Editing a minibinder against a bacterial Trm112p-like protein

Target, Trm112p-like protein: MVNPELLKILVCPENKTPLHPAAPEVLDALNAEVVAGTLKNRAGDTVTDLIQEGLIREDGAVLYIVRDDIPVMLIEEAVPLAKDGSDC

Starting binder: SKERKERIIKLAQRSMETQAEVFAERAKELGEEAPKKFLKFLDLFIEQMPDEEIQEVLREKKEELLKKYFG

Folding the sequences together gives this model.
């Protein structure tokens, strides 16, 4: 689990805005796509490891993966979320 | 396990670098608060690591980043 004090300091490397933990329901939905082999990160690579924790940017547009308690703060590894409807 | 530790270290070092770049850019706005906040980030991020051997490697990266961006 990411330390709450660390979470307060972490920022999205793309737009410098805050992050918050992903709810279990969001992780369950994404992990269904991981199992199906259909979840892509921002680089276009297939996400093959189940997501145990995630950090969602304040605008809801991307999720940063936490691997082995490590916040992976790399936009190319981040998962785009459909909330903002950026794919018209 | 050695391969797992090397993977963790690579991801952690890259993540420390992206945050360093953000805080270096923010130093134009925040002045001395940016390096203070970055130092707090580094200490907490290193404490987040699962293994003390990994933490020691990242302390070396911490000093490198502080010198590169705020030294």
């Amino acid at each position: 689990m990411v330390n709450p004090e660390l979470l307060k300091i972490l920022v999205c490397p793309e737009n410098k805005t805050p992050l918050h933990p992903a709810a279990p329901e969001v992780l369950d939905a994404l992990n269904a796509e991981v199992v199906a082999g259909t979840l892509k990160n921002r680089a276009g690579d297939t996400v093959t490891d189940l997501i145990q924790e995630g950090l969602i940017r304040e605008d809801g547009a991307v999720l940063y993966i936490v691997r082995d308690d490590i916040p992976v703060m790399l936009i190319e590894e981040a998962v785009p979320l459909a909330k903002d409807g950026s794919d018209c | 396990s050695k391969e797992r530790k090397e993977r963790i270290i690579k991801l952690a070092q890259r993540s420390m670098e992206t945050q360093a770049e953000v805080f270096a850019e923010r130093a134009k706005e925040l002045g001395e608060e940016a390096p203070k906040k970055f130092l707090k980030f580094l200490d907490l991020f290193i404490e987040q690591m699962p293994d003390e051997e990994i933490q020691e490697v990242l302390r070396e990266k911490k000093e490198e980043l502080l010198k590169k961006y705020f030294g």

All structures here are predicted, and every binding outcome is computed from them rather than measured.

1. Q: The starting design is the first reference. In its helix 1, Ser15 hydrogen-bonds to the backbone of target Pro71 and Met73 and rests against Met73. Is my colleague right that the S15I mutant is predicted to bind more poorly?

A: No, predicted binding is comparable, and the reference stays. Isoleucine cannot make those hydrogen bonds, but it lies against target Val72, Met73 and Leu74. The added nonpolar contact may offset the lost bonds.

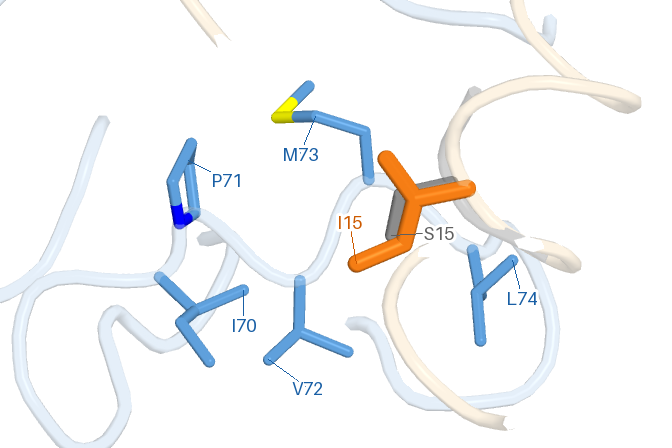
S15I beside target Pro71, Val72, Met73 and Leu74, with the old side chain gray, the new one orange and target residues blue. Only one of the repeated predictions is pictured each time, with dashes for its possible hydrogen bonds; the text counts only contacts that most of the models share.

2. Q: Binder Val22, in helix 1, touches target Val11 and Lys16. Does V22W make the binder less effective in the predictions?

A: No, it is about equally effective, and the edit is not kept. Tryptophan meets the same target residues, which suggests that there is room for a large ring but little to gain from it.

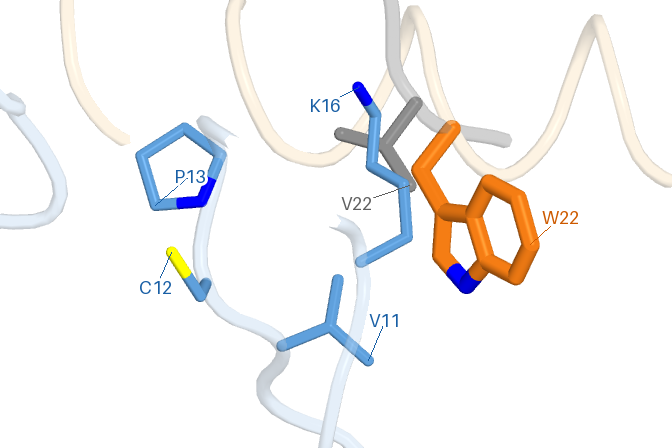
V22W with target Val11, Cys12, Pro13 and Lys16.

3. Q: V22E puts a negative charge in place of the same binder valine, beside target Val11 and Lys16. Is predicted binding tighter or looser?

A: Neither, really, so the reference stands. Glu22 keeps both contacts and forms a salt bridge with target Lys16, while binder Glu25 loses touch with that lysine. One interaction may simply replace another.

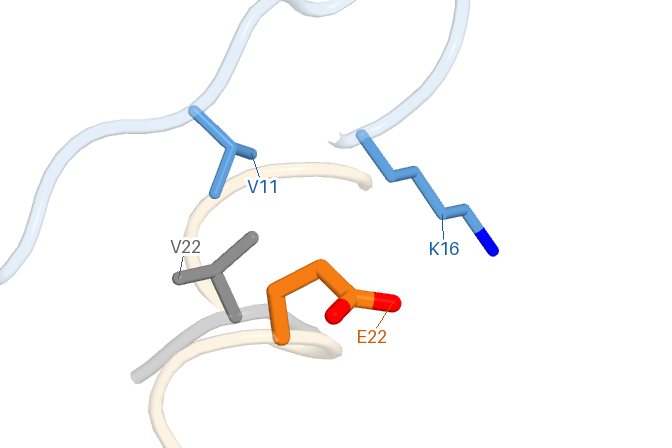
V22E near target Val11 and Lys16, with the old binder laid onto the new pose.

4. Q: Binder Lys40, in helix 2, leans on target Ile9. Is K40R a predicted gain-of-affinity edit?

A: No, computed affinity is essentially unchanged, and lysine stays. Arginine still touches target Ile9 and adds a salt bridge to Glu5. Losses elsewhere, including the hydrogen bond from binder Ser15 to target Pro71, may cancel the benefit.

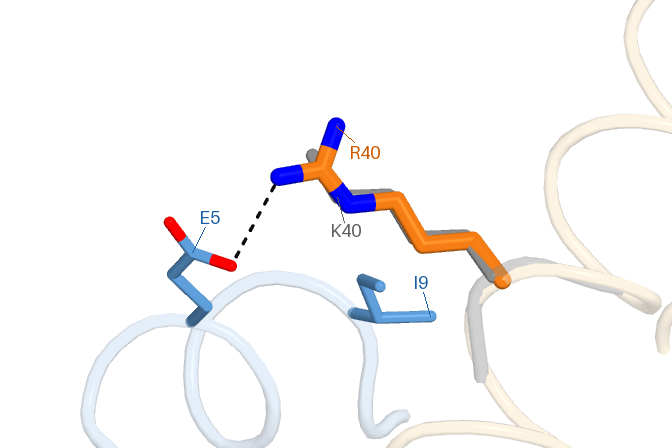
K40R with target Glu5 and Ile9.

5. Q: Binder Ile8, in helix 1, sits against target Asp68 and Ile70. For predicted binding, is the I8L mutant an upgrade or a downgrade?

A: An upgrade, and it becomes the reference. Leucine keeps those contacts and also reaches target Arg67. Nearby, binder Leu11 now meets target Glu77 and binder Ala12 meets target Ile70, although some more distant contacts lapse. Leucine branches farther from the backbone than isoleucine, which probably helps the helix settle against this target loop.

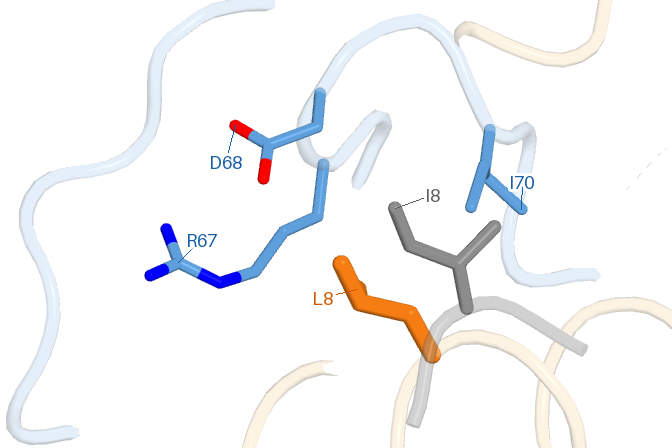
I8L with target Arg67, Asp68 and Ile70.

6. Q: Binder Arg4, in helix 1, forms a salt bridge with target Asp68 but lies near the like-charged Arg67. Binder Gln48, in helix 2, hydrogen-bonds to the backbone of target Met1, Asn3 and Asp69 and touches Val2, Leu6 and Pro71. My colleague expects R4Q with Q48N to weaken binding. Do the predictions agree?

A: Yes, and neither edit is kept. Gln4 has no lasting contact with the target, and the shorter Asn48 loses target Met1 and Pro71 while holding the rest. The missing salt bridge, the shorter reach or both could be responsible.

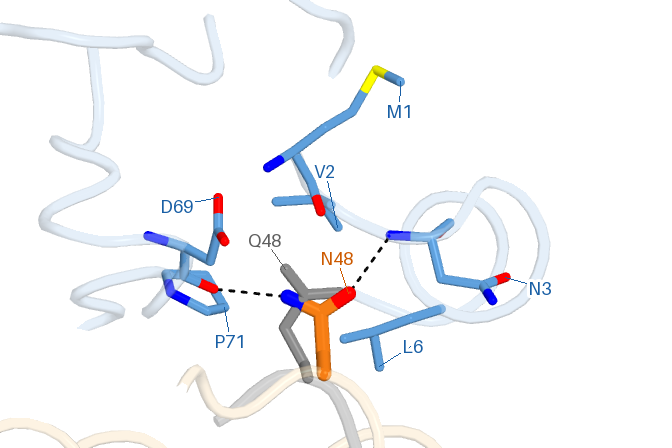
Q48N with target Met1, Val2, Asn3, Leu6, Asp69 and Pro71.

7. Q: Q48A alone removes the binder amide that links the backbone of target Met1 and Asn3 to that of Asp69. Does it render the binder less effective in the predictions?

A: Yes, less effective, so glutamine stays. Alanine only grazes target Asn3, Leu6 and Asp69, and binder Leu44 loses its contact with target Leu6. Glutamine appears to anchor helix 2 between the target's N-terminus and the loop carrying Asp69.

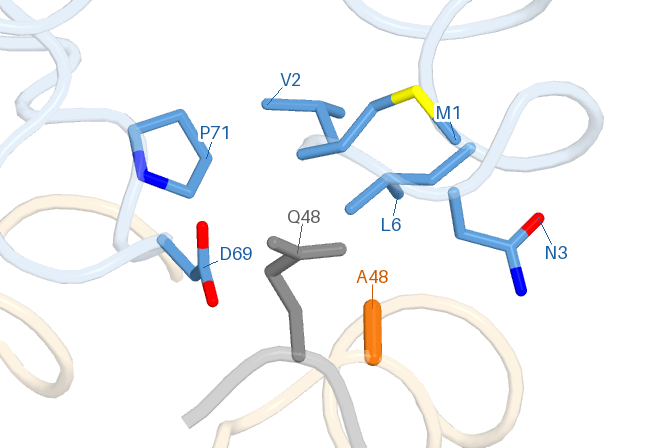
Q48A with target Met1, Asn3, Leu6 and Asp69.

8. Q: Binder Leu8 touches target Arg67, Asp68 and Ile70, while binder Gln48 bonds to the target backbone at Met1, Asn3 and Asp69. Is modelled binding tighter or looser after L8I with Q48E?

A: Much looser, and the pair is dropped. Ile8 retains only target Ile70, and Glu48 makes just glancing contacts. Charged glutamate cannot donate hydrogen bonds to backbone carbonyls and may be repelled by target Asp69. L8I also undoes an earlier gain, so the loss cannot be assigned to Q48E alone.

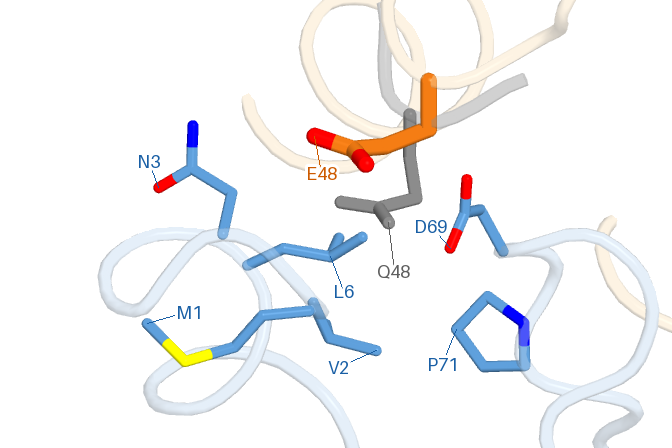
Q48E with target Met1, Asn3, Leu6 and Asp69.

9. Q: In helix 1, binder Thr18 hydrogen-bonds to the backbone of target Met73. Binder Gln19 bonds to the backbone of target Val11 and touches Leu10 and Met73. Does T18A with Q19F bring a predicted gain in affinity?

A: No, it reduces predicted affinity, and the reference stays. Ala18 scarcely reaches target Met73 and Leu74, while Phe19 lies against target Ile9, Leu10 and Val11. The ring's contacts apparently fail to repay the lost backbone bonds, though the effects of the two edits cannot be separated.

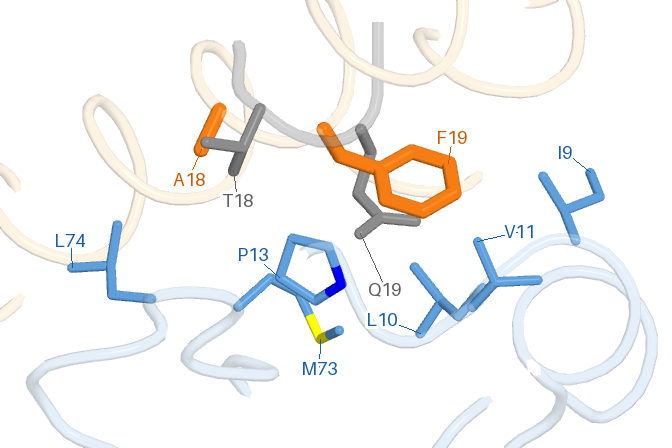
T18A and Q19F with target Ile9, Leu10, Val11, Met73 and Leu74.

10. Q: Binder Leu8 contacts target Arg67, Asp68 and Ile70, and binder Pro50, in the loop after helix 2, also meets the latter two. Is L8T with P50L a predicted upgrade or downgrade for binding?

A: A downgrade, so neither edit carries forward. Thr8 touches only target Ile70, Leu50 just brushes target Asp69, and binder Gln48 loses target Pro71. Thinner coverage of this target loop is a plausible cause, and either edit could contribute.

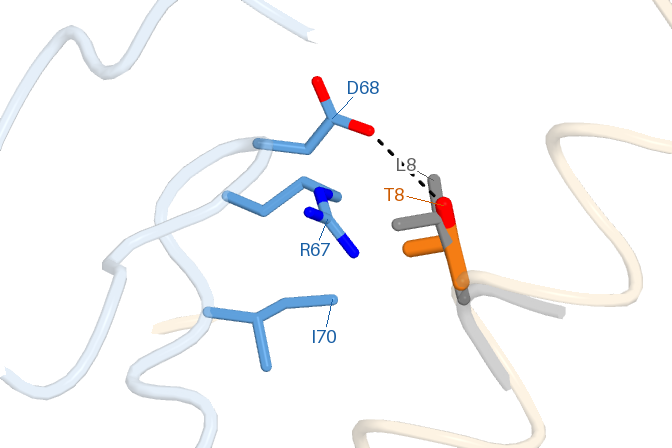
L8T with target Arg67, Asp68 and Ile70.

11. Q: In the reference, binder Glu25 on helix 1 forms a salt bridge with target Lys16. Is it true, as my colleague thinks, that E25Q is predicted to bind more poorly?

A: No, predicted binding is comparable, and the reference is unchanged. Gln25 hydrogen-bonds to the same lysine, so a neutral polar partner seems to serve as well as a charged one.

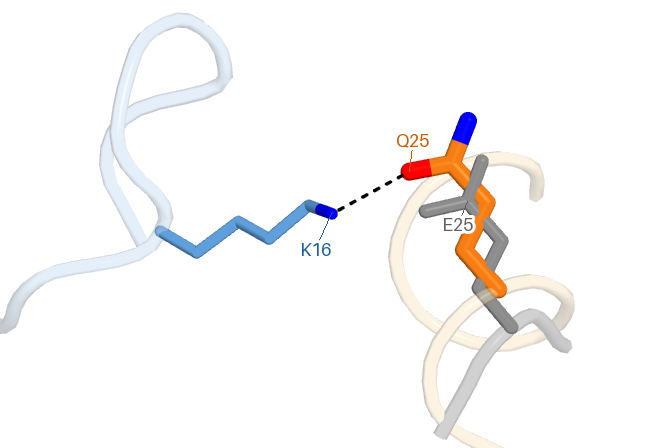
E25Q with target Lys16.

12. Q: Binder Val22 rests on target Val11 and Lys16, while binder Pro35, in helix 2, makes no consistent target contact. Do V22I and P35L together make the binder less effective in the predictions?

A: No, more effective, and this mutant becomes the reference. Ile22 keeps the same partners and Leu35 still does not engage the target. However, binder Phe23 now reaches target Val11, and binder Lys37 and Lys40 reach target Ile9. Isoleucine may fill its site better, or replacing proline may steady helix 2, but neither edit is tested alone.

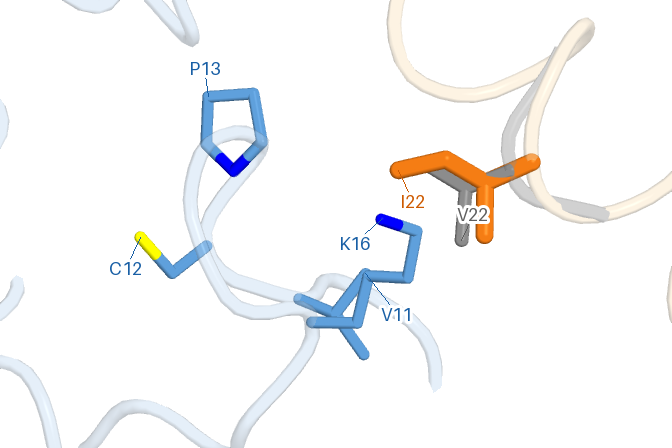
V22I with target Val11, Cys12, Pro13 and Lys16.

13. Q: Binder Leu44, in helix 2, lies against target Glu5 and Leu6. Is binding expected to be tighter or looser after L44Q?

A: Looser, so leucine stays. Glutamine touches the same residues, and contacts elsewhere shift both ways, leaving no clear explanation. A polar amide may be a poorer neighbor for the nonpolar target Leu6.

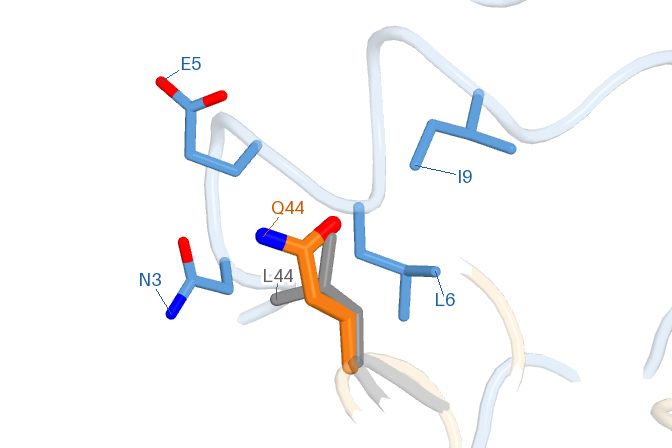
L44Q with target Asn3, Glu5, Leu6 and Ile9.

14. Q: Binder Phe45, in helix 2, sets its ring against target Leu6 and Pro71. Is F45I a gain-of-affinity edit in the predictions?

A: No, predicted affinity falls sharply, and the edit is dropped. Isoleucine keeps both partners, but on helix 1 binder Leu8, Leu11 and Ser15 lose target Arg67, Glu77 and Val72, respectively, while contacts form farther along that helix. The large, flat ring may help seat both helices on the target.

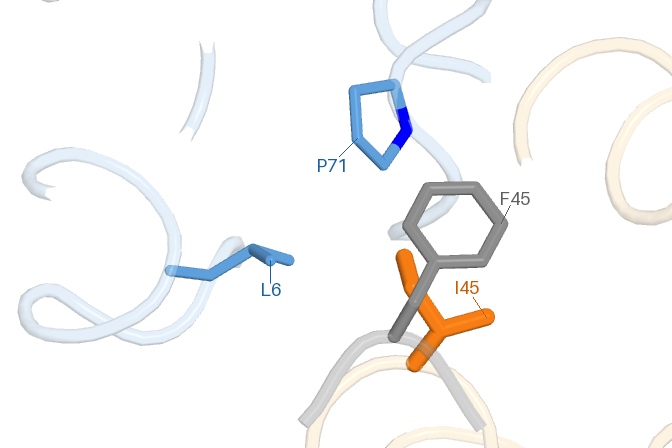
F45I with target Leu6 and Pro71.

15. Q: Binder Phe23, in helix 1, touches target Ile9 and Val11. For modelled binding, is the F23L mutant an upgrade or a downgrade?

A: An upgrade, and it is the new reference. Leu23 touches only target Ile9, but binder Ile22 gains target Pro13, and binder Arg26 hydrogen-bonds to the backbone of target Lys16. The smaller side chain may fit more comfortably. Those same gains appear with L44Q and F45I, however, so they cannot explain the result alone.

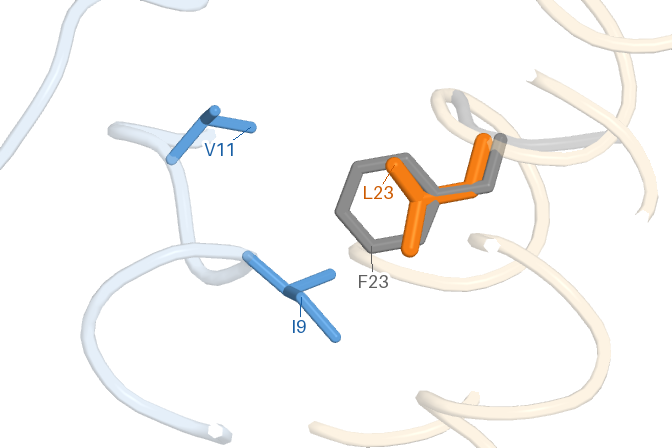
F23L with target Ile9 and Val11.

16. Q: Q48L puts a nonpolar side chain where binder Gln48 bonds to the backbone of target Met1, Asn3 and Asp69. My colleague expects poorer predicted binding than the reference. Is that so?

A: Yes, far poorer, and glutamine remains. Leucine touches target Val2, Asp69 and Pro71 but makes none of the hydrogen bonds. Together with Q48A, this suggests that the site needs polar bonding that bulk cannot replace.

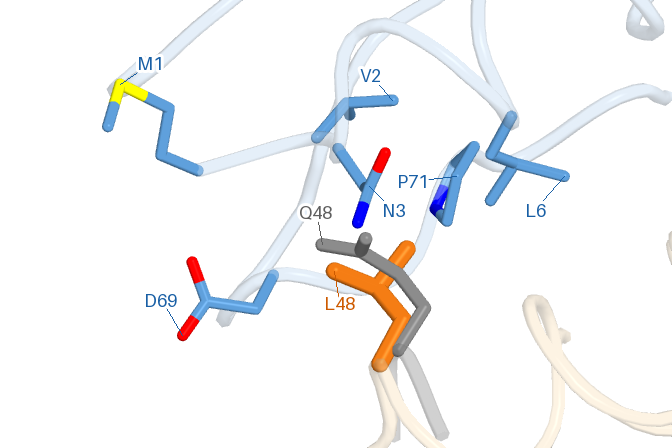
Q48L with target Met1, Val2, Asn3, Asp69 and Pro71.

17. Q: Binder Ser15 hydrogen-bonds to the backbone of target Pro71 and Met73. Is S15Y predicted to render the binder less effective?

A: Yes, far less effective, so serine stays. The mutant cannot be placed reliably on the target, leaving its contacts unknown. Since isoleucine is tolerated here in an earlier design, the likely problem is that tyrosine is too large.

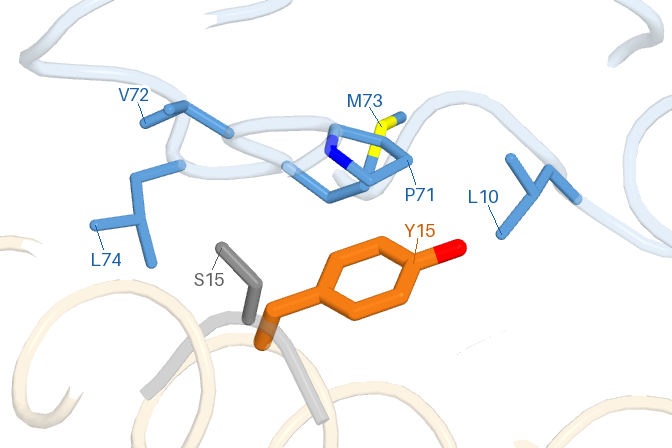
S15Y laid onto the earlier design's pose, near target Leu10, Pro71, Val72, Met73 and Leu74.

18. Q: Binder Leu23 rests against target Ile9. Is computed binding tighter or looser after L23I?

A: Much looser, and the edit is not kept. Ile23 hardly reaches target Ile9. Binder Arg7 also loses its salt bridge to target Glu77, and binder Phe41 loses target Leu10. Leucine and phenylalanine both reach Ile9 on the target, so isoleucine's branch next to the backbone probably gives an unsuitable shape.

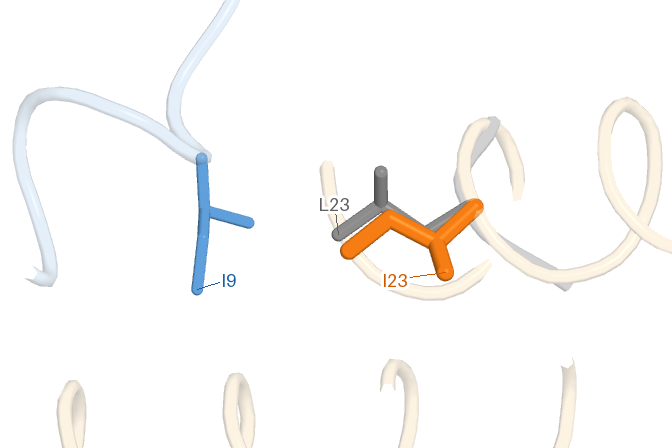
L23I with target Ile9.

The best design overall is mutant 15, which carries I8L, V22I, F23L and P35L. It is predicted to bind far better than the starting design, and its interface is modelled with confidence.

Final binder: SKERKERLIKLAQRSMETQAEILAERAKELGEEALKKFLKFLDLFIEQMPDEEIQEVLREKKEELLKKYFG

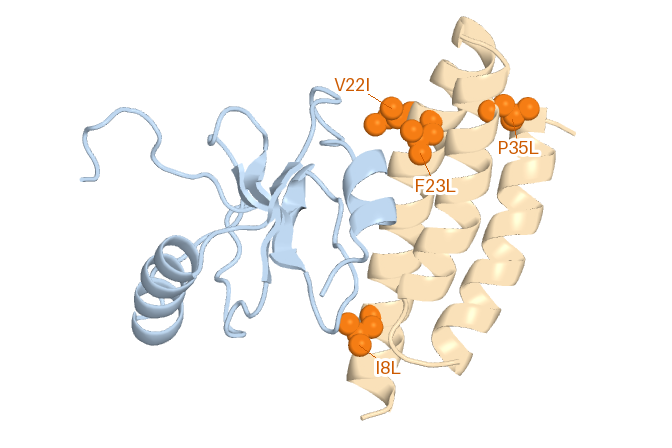
The whole final complex, with the target pale blue, the binder pale orange and the side chains that differ from the start as orange spheres.

What this target wants from a binder

The predictions favor well-fitted nonpolar side chains combined with hydrogen bonds to the target's backbone. On binder helix 1, they prefer leucine to isoleucine at position 8, against target Arg67, Asp68 and Ile70, and at position 23, against target Ile9. On helix 2, they favor Leu44 and Phe45 over target Leu6, with Gln48 bonding to the backbone of target Met1, Asn3 and Asp69. Binder Ile22 and Leu35 are supported only as a pair, as is keeping the backbone-bonding Thr18 and Gln19. Binder position 15 accepts serine or isoleucine.

In the binder, the predictions argue against tyrosine at 15, isoleucine at 23 or 45, a polar glutamine at 44 and replacing Gln48. Extra salt bridges to target Glu5 or Lys16 bring no clear predicted gain, so side-chain shape and backbone hydrogen bonds appear to deserve attention first.